Researcher: This site sets an awkward chemical problem. It is made of helices, one of them studded with lysines, with small greasy side chains tucked between polar ones. A binder has to cover the grease without stranding the charges and amides around it. The target is 6,7-dimethyl-8-ribityllumazine synthase from Neorickettsia, an enzyme of riboflavin biosynthesis, and the binder is a 94-residue minibinder.

Target sequence: MQKKVLVICSKVNPNICKVLYKTAAKHLKQQGVACKSVYVPGAFELPTALNILHSKDFAGYVILGCIVKSGTPHFDYVSSAACRGIMDVAIKNNLAIGFGVITANNMEQANERSVSYGIAAVNACMAMIKLKERSPTLSEEDFFEDTDL

Starting binder sequence: SPRIYSFQAKKGGEEYELFVLIEQKGDKINITFYDENGVEIDFEEALELLKLAKESPENEEEFAELLADLKESPDSPSETYSSEDLDELIKVLQ

Modeller: On the target, K18, K22 and K26 supply the positive charge, V19, V115 and I119 the grease, and N15, H27, Q30 and N123 much of the polar rim. Structures and outcomes here are all computed, so treat them as likely but untested.

Researcher: What does P2→K, Q8→N, F19→W do to the binder's affinity for the target? P2 is in the N-terminal loop, Q8 on strand 1 and F19 on strand 2.

Modeller: It lowers it by a large margin, according to the predictions. F19 lies against target T23, H27 and I119; W19 keeps those and adds K26. K2 still touches N15 and V19 and hydrogen-bonds to N15's backbone, while N8 grazes Q30 just as Q8 did. But binder E17 loses its hydrogen bond to H27 and its contact with Q30. One possible cost is K2's positive charge arriving near the target's lysines, though the three mutations can't be separated.

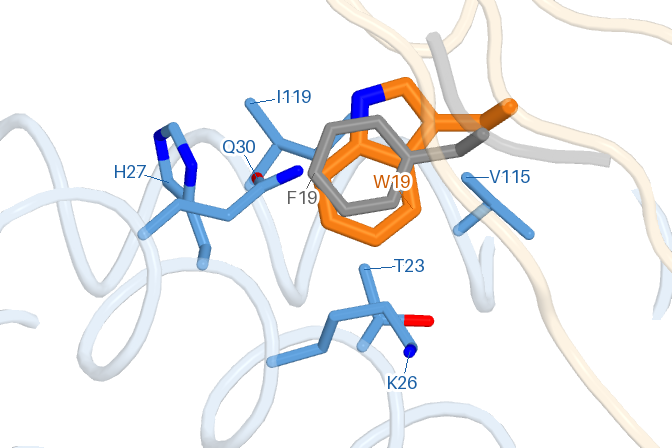
Close-up of F19→W, with the old side chain in gray, the new one in orange and target residues T23, K26, H27, Q30, V115 and I119 in blue. Each close-up shows one of several predicted models, with close polar atoms joined by dashes; only those that persist from model to model count as bonds in the text.

Researcher: My supervisor wants this checked: is the version with P2→I and L21→V, the latter on strand 2, a better binder than the best design so far?

Modeller: No, it's predicted to be much poorer, so the starting design stays the best. L21 covers target V19 and V115, and V21 keeps only V115. I2 holds V19 but drops N15, and F19 loses T23. The likely reason is that the shorter valine covers less of the greasy patch, but I2 changed too.

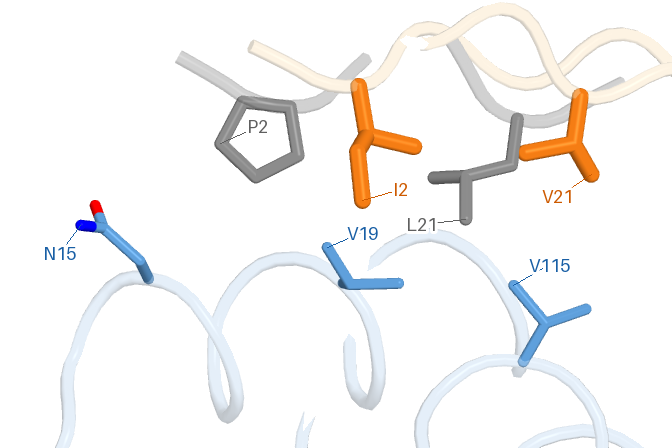
Close-up of P2→I and L21→V beside target residues N15, V19 and V115.

Researcher: What happens to affinity when F7→L, L21→F and N59→H are introduced? F7 is on strand 1 and N59 on helix 2.

Modeller: Affinity is expected to fall sharply. F21 still reaches both V19 and V115, and positions 7 and 59 only skim Q30 before and after. P2 does lose N15, but that hardly accounts for so large a drop. The contacts don't explain this one.

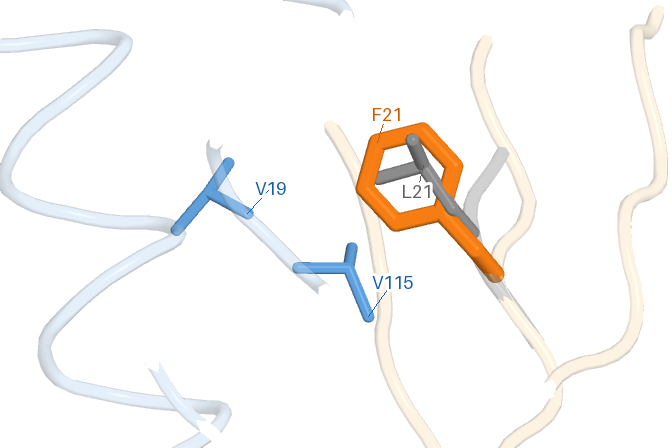
Close-up of L21→F beside target residues V19 and V115.

Researcher: Might S1→Y with L21→G be expected to bind more poorly? S1 is at the very start of the loop.

Modeller: Yes, poorer binding is predicted, and the starting design remains the best. S1 merely brushed N15, whereas Y1 lies against N15, I16 and N111. At the other site, G21 has no steady contact with the target. Glycine has no side chain to cover V19 and V115, which probably outweighs what the tyrosine gains, though the pair was only modelled together.

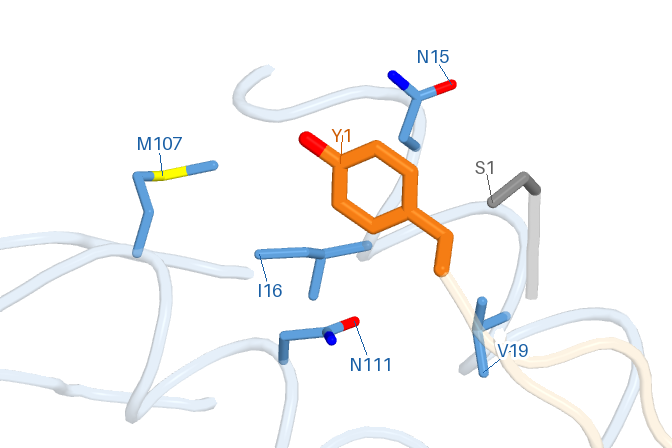
Close-up of S1→Y, the old binder laid onto the new pose, with target residues N15, I16, V19, M107 and N111.

Researcher: Do I4→V and S6→A, both on strand 1, render the binder less effective?

Modeller: No, more effective, by the model's reckoning, and both mutations carry forward. V4 keeps I4's contacts with K22 and K26 but gives up V115, and A6 still rests on K26 as S6 did. Around them, target Q30 gains three hydrogen bonds: from F7's backbone, from Q8's side chain to Q30's own backbone, and from E17. Perhaps the smaller side chains make room for that network. Which of the two matters more is unknown.

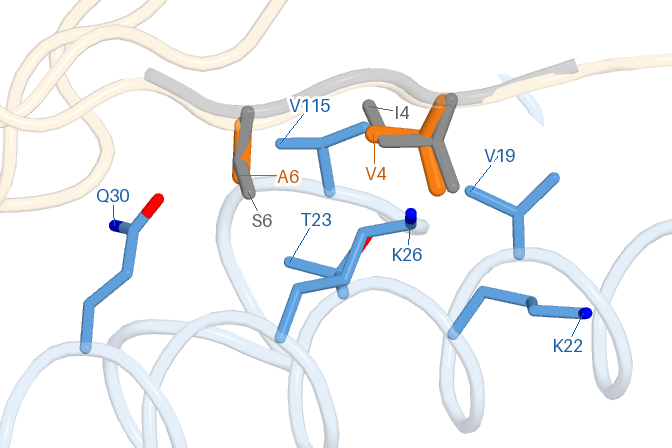
Close-up of I4→V and S6→A beside target residues V19, K22, T23, K26, Q30 and V115.

Researcher: What does P2→H, E17→R, G38→Y do to affinity, now starting from the V4, A6 design? G38 is in a loop.

Modeller: It's predicted to lower it greatly. The model can't place this variant on the site with any confidence, so there are no new contacts to read. Before the change, P2 touched N15 and V19, E17 hydrogen-bonded to H27, Q30 and Q31, and G38 skimmed S116 and I119. Swapping E17's negative charge for a positive one beside a lysine-rich helix is a plausible culprit, but not an isolated one.

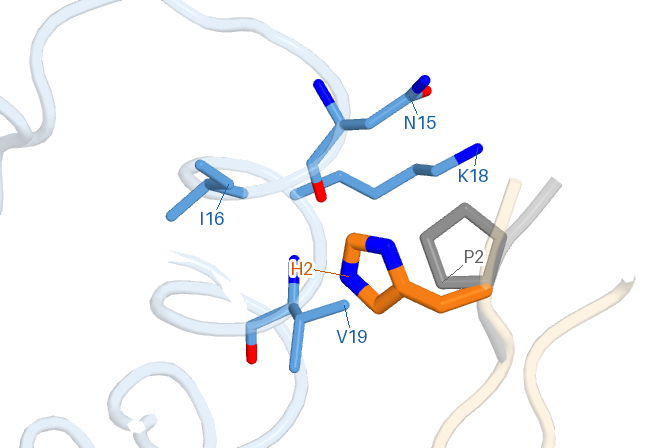
Close-up of P2→H, the variant laid onto the earlier design's pose, with target residues N15, I16, K18 and V19.

Researcher: Is the version with V4→Q and E36→W a better binder than the best design so far? E36 is in the loop after strand 3.

Modeller: No, a far poorer one is expected, again with no trustworthy placement. V4 had rested on K22 and K26, and E36's backbone had hydrogen-bonded to N123. Glutamine puts a polar group where a small greasy one sat, and tryptophan is much bulkier than glutamate; either could be at fault.

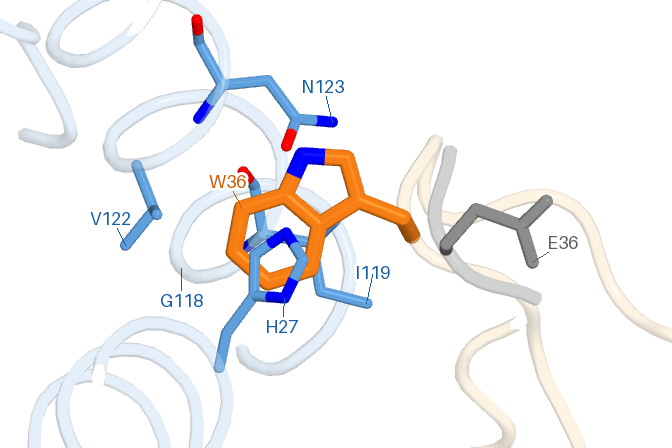
Close-up of E36→W, the variant laid onto the earlier design's pose, with target residues H27, G118, I119, V122 and N123.

Researcher: What happens to affinity when P2→S and Q94→N, at the C-terminal end, are introduced?

Modeller: Affinity is predicted to hold steady, so the best design so far is unchanged. P2 sat against N15 and V19; the smaller S2 just grazes K18, V19 and N111. Position 94 has no steady contact with either residue. It seems P2's contacts contribute little here.

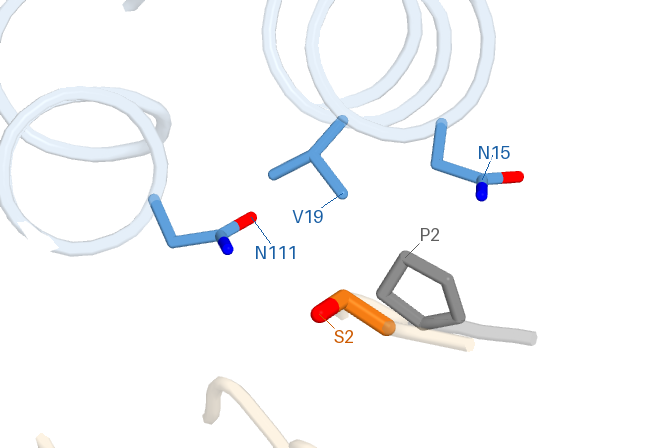
Close-up of P2→S beside target residues N15, V19 and N111.

Researcher: Might Y5→D, E23→T, E62→Y bind more poorly? Those are on strand 1, strand 2 and helix 2.

Modeller: Yes, much more poorly, if the predictions hold. E62 forms a salt bridge with target K26; Y62 hydrogen-bonds to K29 instead. D5 skims K26 as Y5 did, and T23 gives up E23's faint touch on N111. The hydrogen bonds to Q30 from F7's backbone and from E17 go too. Losing the charge pair with K26 is a reasonable suspect, with three mutations in play.

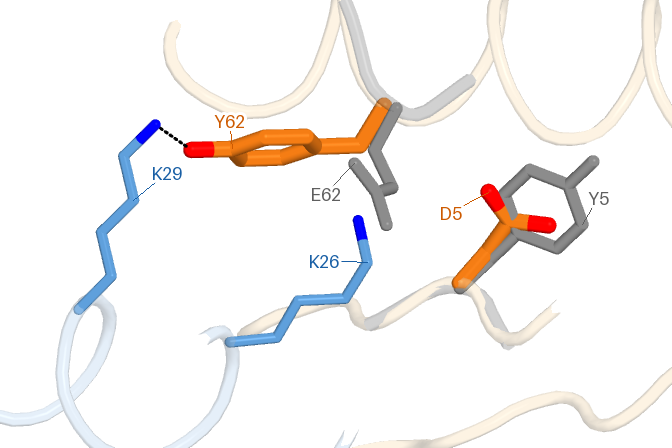
Close-up of E62→Y and Y5→D beside target residues K26 and K29.

Researcher: Does L21→V with E36→V render the binder less effective?

Modeller: Yes, less effective, the model suggests. V21 only brushes V19 and V115, where L21 sat firmly against both. V36 skims I119 and no longer makes the backbone hydrogen bond to N123. P2 and A6 pick up backbone hydrogen bonds to K22 and Q30, but those from F7 and E17 to Q30 vanish. Valine's smaller size probably leaves the greasy patch less covered, although E36→V may share the blame.

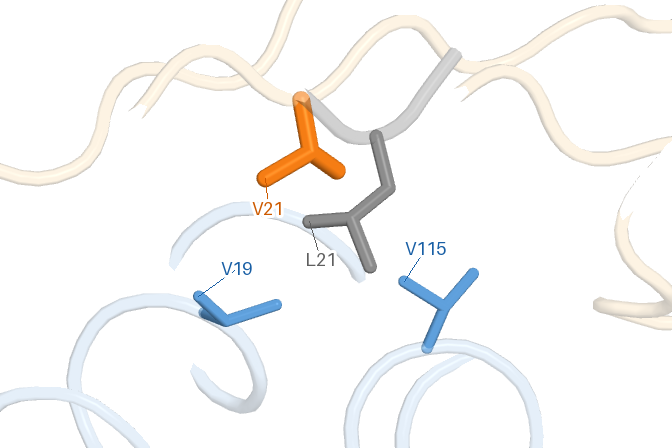
Close-up of L21→V beside target residues V19 and V115.

Researcher: What does F7→H with E62→L do to affinity?

Modeller: A large drop is predicted. L62 has no steady contact, so the salt bridge with K26 is gone, and leucine has no charge with which to replace it. H7 only grazes Q30, without the backbone hydrogen bond F7 made, and E17 loses its bond to Q30 as well. V4 gains V19, which evidently isn't enough. The two mutations remain entangled.

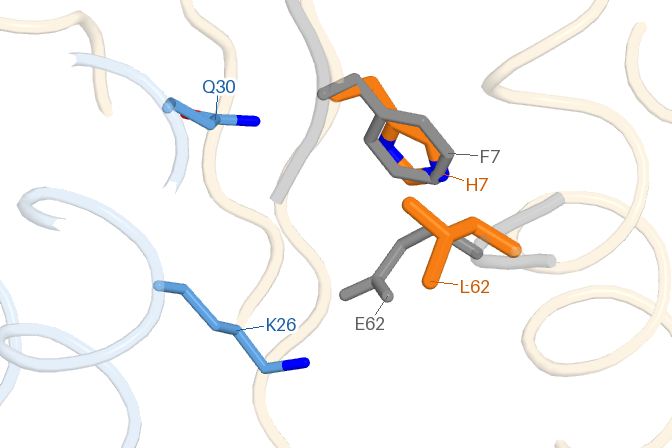
Close-up of F7→H and E62→L beside target residues K26 and Q30.

Researcher: My supervisor is curious about this pair: is P2→S with D42→E, in a loop, better than the best design so far?

Modeller: No, they're on par in the predictions, and the best design so far stands. S2 merely skims V19, having lost P2's contact with N15, while position 42 doesn't steadily touch the target before or after. That again suggests little depends on the proline's contacts.

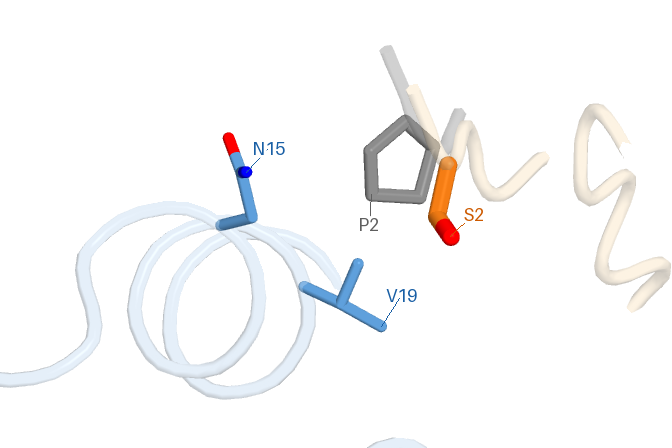
Close-up of P2→S beside target residues N15 and V19.

Researcher: What happens to affinity when A6→S and F19→L are introduced?

Modeller: Affinity is expected to fall. S6 keeps K26 and gains hydrogen bonds to Q30 from both backbone and side chain. But L19 only brushes T23 and I119 and loses H27, and the hydrogen bonds to Q30 from F7 and E17 disappear. Leucine lacks phenylalanine's broad aromatic face, which may be what the site misses, though A6→S isn't ruled out.

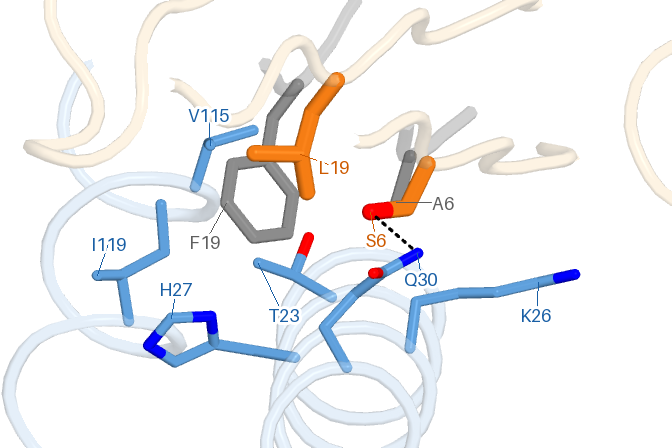
Close-up of F19→L and A6→S beside target residues T23, K26, H27, Q30, V115 and I119.

Researcher: Might P2→L, V4→Y, G38→Y be expected to bind more poorly?

Modeller: Yes, far more poorly, and the model finds no reliable placement. The contacts at stake were P2's with N15 and V19, V4's with K22 and K26, and G38's light touch on S116 and I119. Tyrosine is much larger than valine or glycine, so crowding is a fair guess, at either position or both.

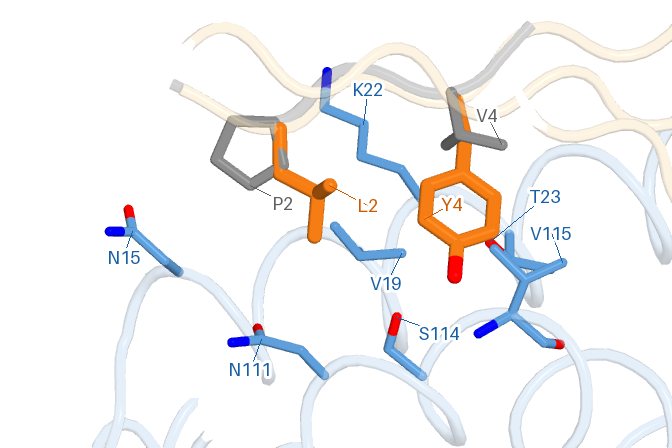
Close-up of V4→Y and P2→L, the variant laid onto the earlier design's pose, with target residues N15, V19, K22, T23, N111, S114 and V115.

Researcher: Do R3→D, K25→R and L47→I render the binder less effective? They sit on strand 1, strand 2 and helix 1.

Modeller: No, more effective, as predicted, and all three carry forward. R3 had no steady contact; D3 forms salt bridges with target K18 and K22. P2's backbone also gains a hydrogen bond to K18. Positions 25 and 47 don't steadily touch the target before or after. A negative charge facing two lysines is the likeliest reason, though R3→D wasn't modelled alone.

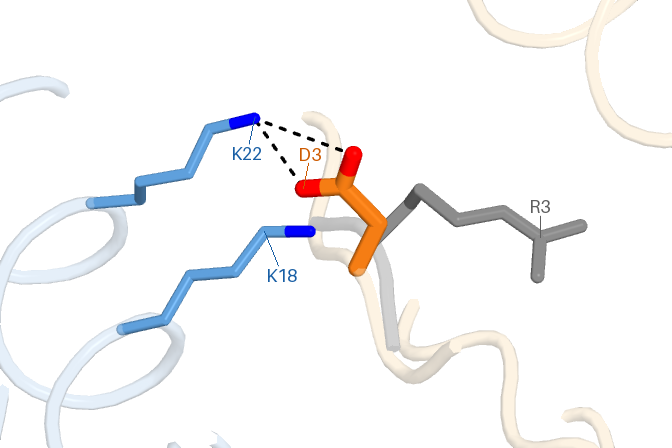
Close-up of R3→D beside target residues K18 and K22.

Researcher: With D3, R25 and I47 now in place, what does S56→D, in a loop, plus Q94→N do to affinity?

Modeller: Nothing meaningful; affinity is predicted to hold steady, and the best design so far stays as it is. Neither position steadily touches the target with either residue. The added negative charge at 56 is evidently too far from the lysines to pair with them.

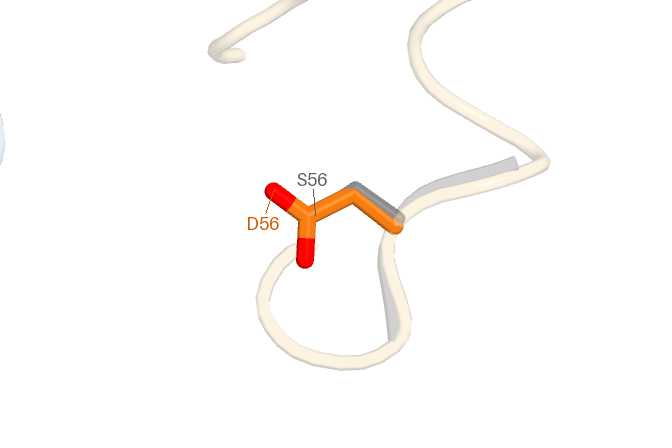
Close-up of S56→D, where no target residue is close enough to be drawn.

Researcher: Is the version with V4→I, E17→M and E23→V a better binder than the best design so far?

Modeller: No, a much poorer one is predicted. E17 hydrogen-bonded to H27, Q30 and Q31; M17 still touches H27 and Q30 but has no polar group to match those bonds. I4 trades V19 for T23 and K26 and keeps K22. V23 loses E23's slight touch on N111, and D3's salt bridge to K18 breaks. The lost hydrogen bonds are a likely part of the cost, but the mutations came together.

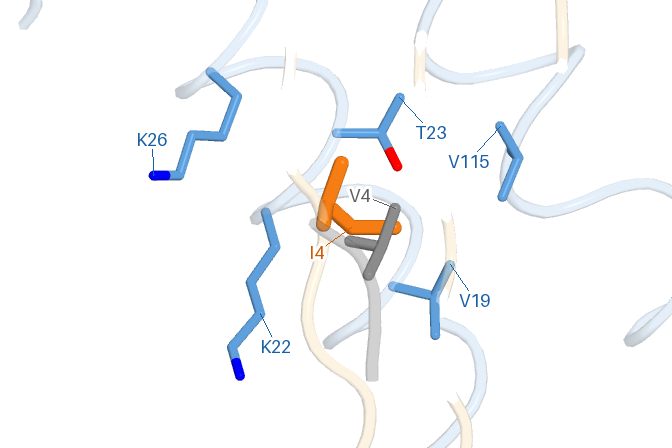
Close-up of V4→I beside target residues V19, K22, T23, K26 and V115.

Researcher: So which design comes out on top?

Modeller: The one carrying I4→V, S6→A, R3→D, K25→R and L47→I. It is predicted to bind far better than the starting design, with a confidently modelled interface.

Final binder sequence: SPDVYAFQAKKGGEEYELFVLIEQRGDKINITFYDENGVEIDFEEAIELLKLAKESPENEEEFAELLADLKESPDSPSETYSSEDLDELIKVLQ

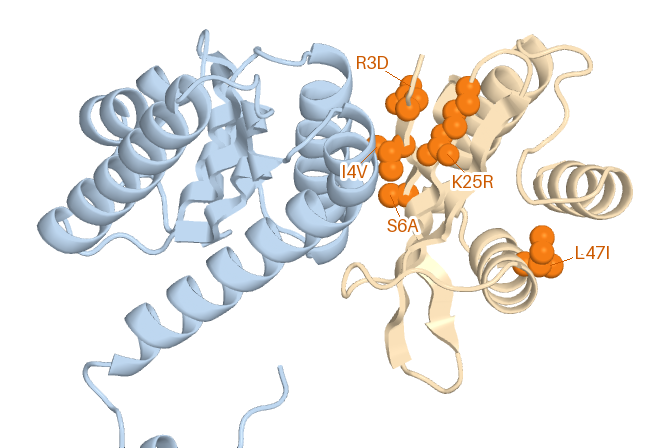
The whole final complex, with the target in pale blue, the binder in pale orange and the side chains that differ from the start as orange spheres.

Researcher: What does this target want from a binder, then?

Modeller: The predictions favor negative charge facing the lysines: D3 toward K18 and K22, and E62 toward K26. Both replacements of E62 came with large predicted losses, though always in company. E17 looks valuable as a hydrogen-bonding partner for H27, Q30 and Q31; neither arginine nor methionine served there.

For the grease, they favor leucine at 21, over V19 and V115, and phenylalanine at 19, against T23, H27 and I119. Valine, phenylalanine and glycine at 21, and tryptophan and leucine at 19, all sat in weaker designs, none tested alone. Strand 1 seems to want small side chains at 4 and 6: valine and alanine arrived together in a better design, and glutamine, tyrosine or isoleucine at 4 came with large losses. F7 and E36 are best left alone, since their backbones bond to Q30 and N123 and every design that changed them fared worse.

Position 2 accepts serine without apparent cost, so its side-chain contacts matter less, while positions 42, 56 and 94 tolerated the changes tried. What to avoid is positive charge near the lysines, bulk at 4 or 38, and swapping out E17 or E62. Because most mutations were modelled in groups, these are leanings to test one at a time.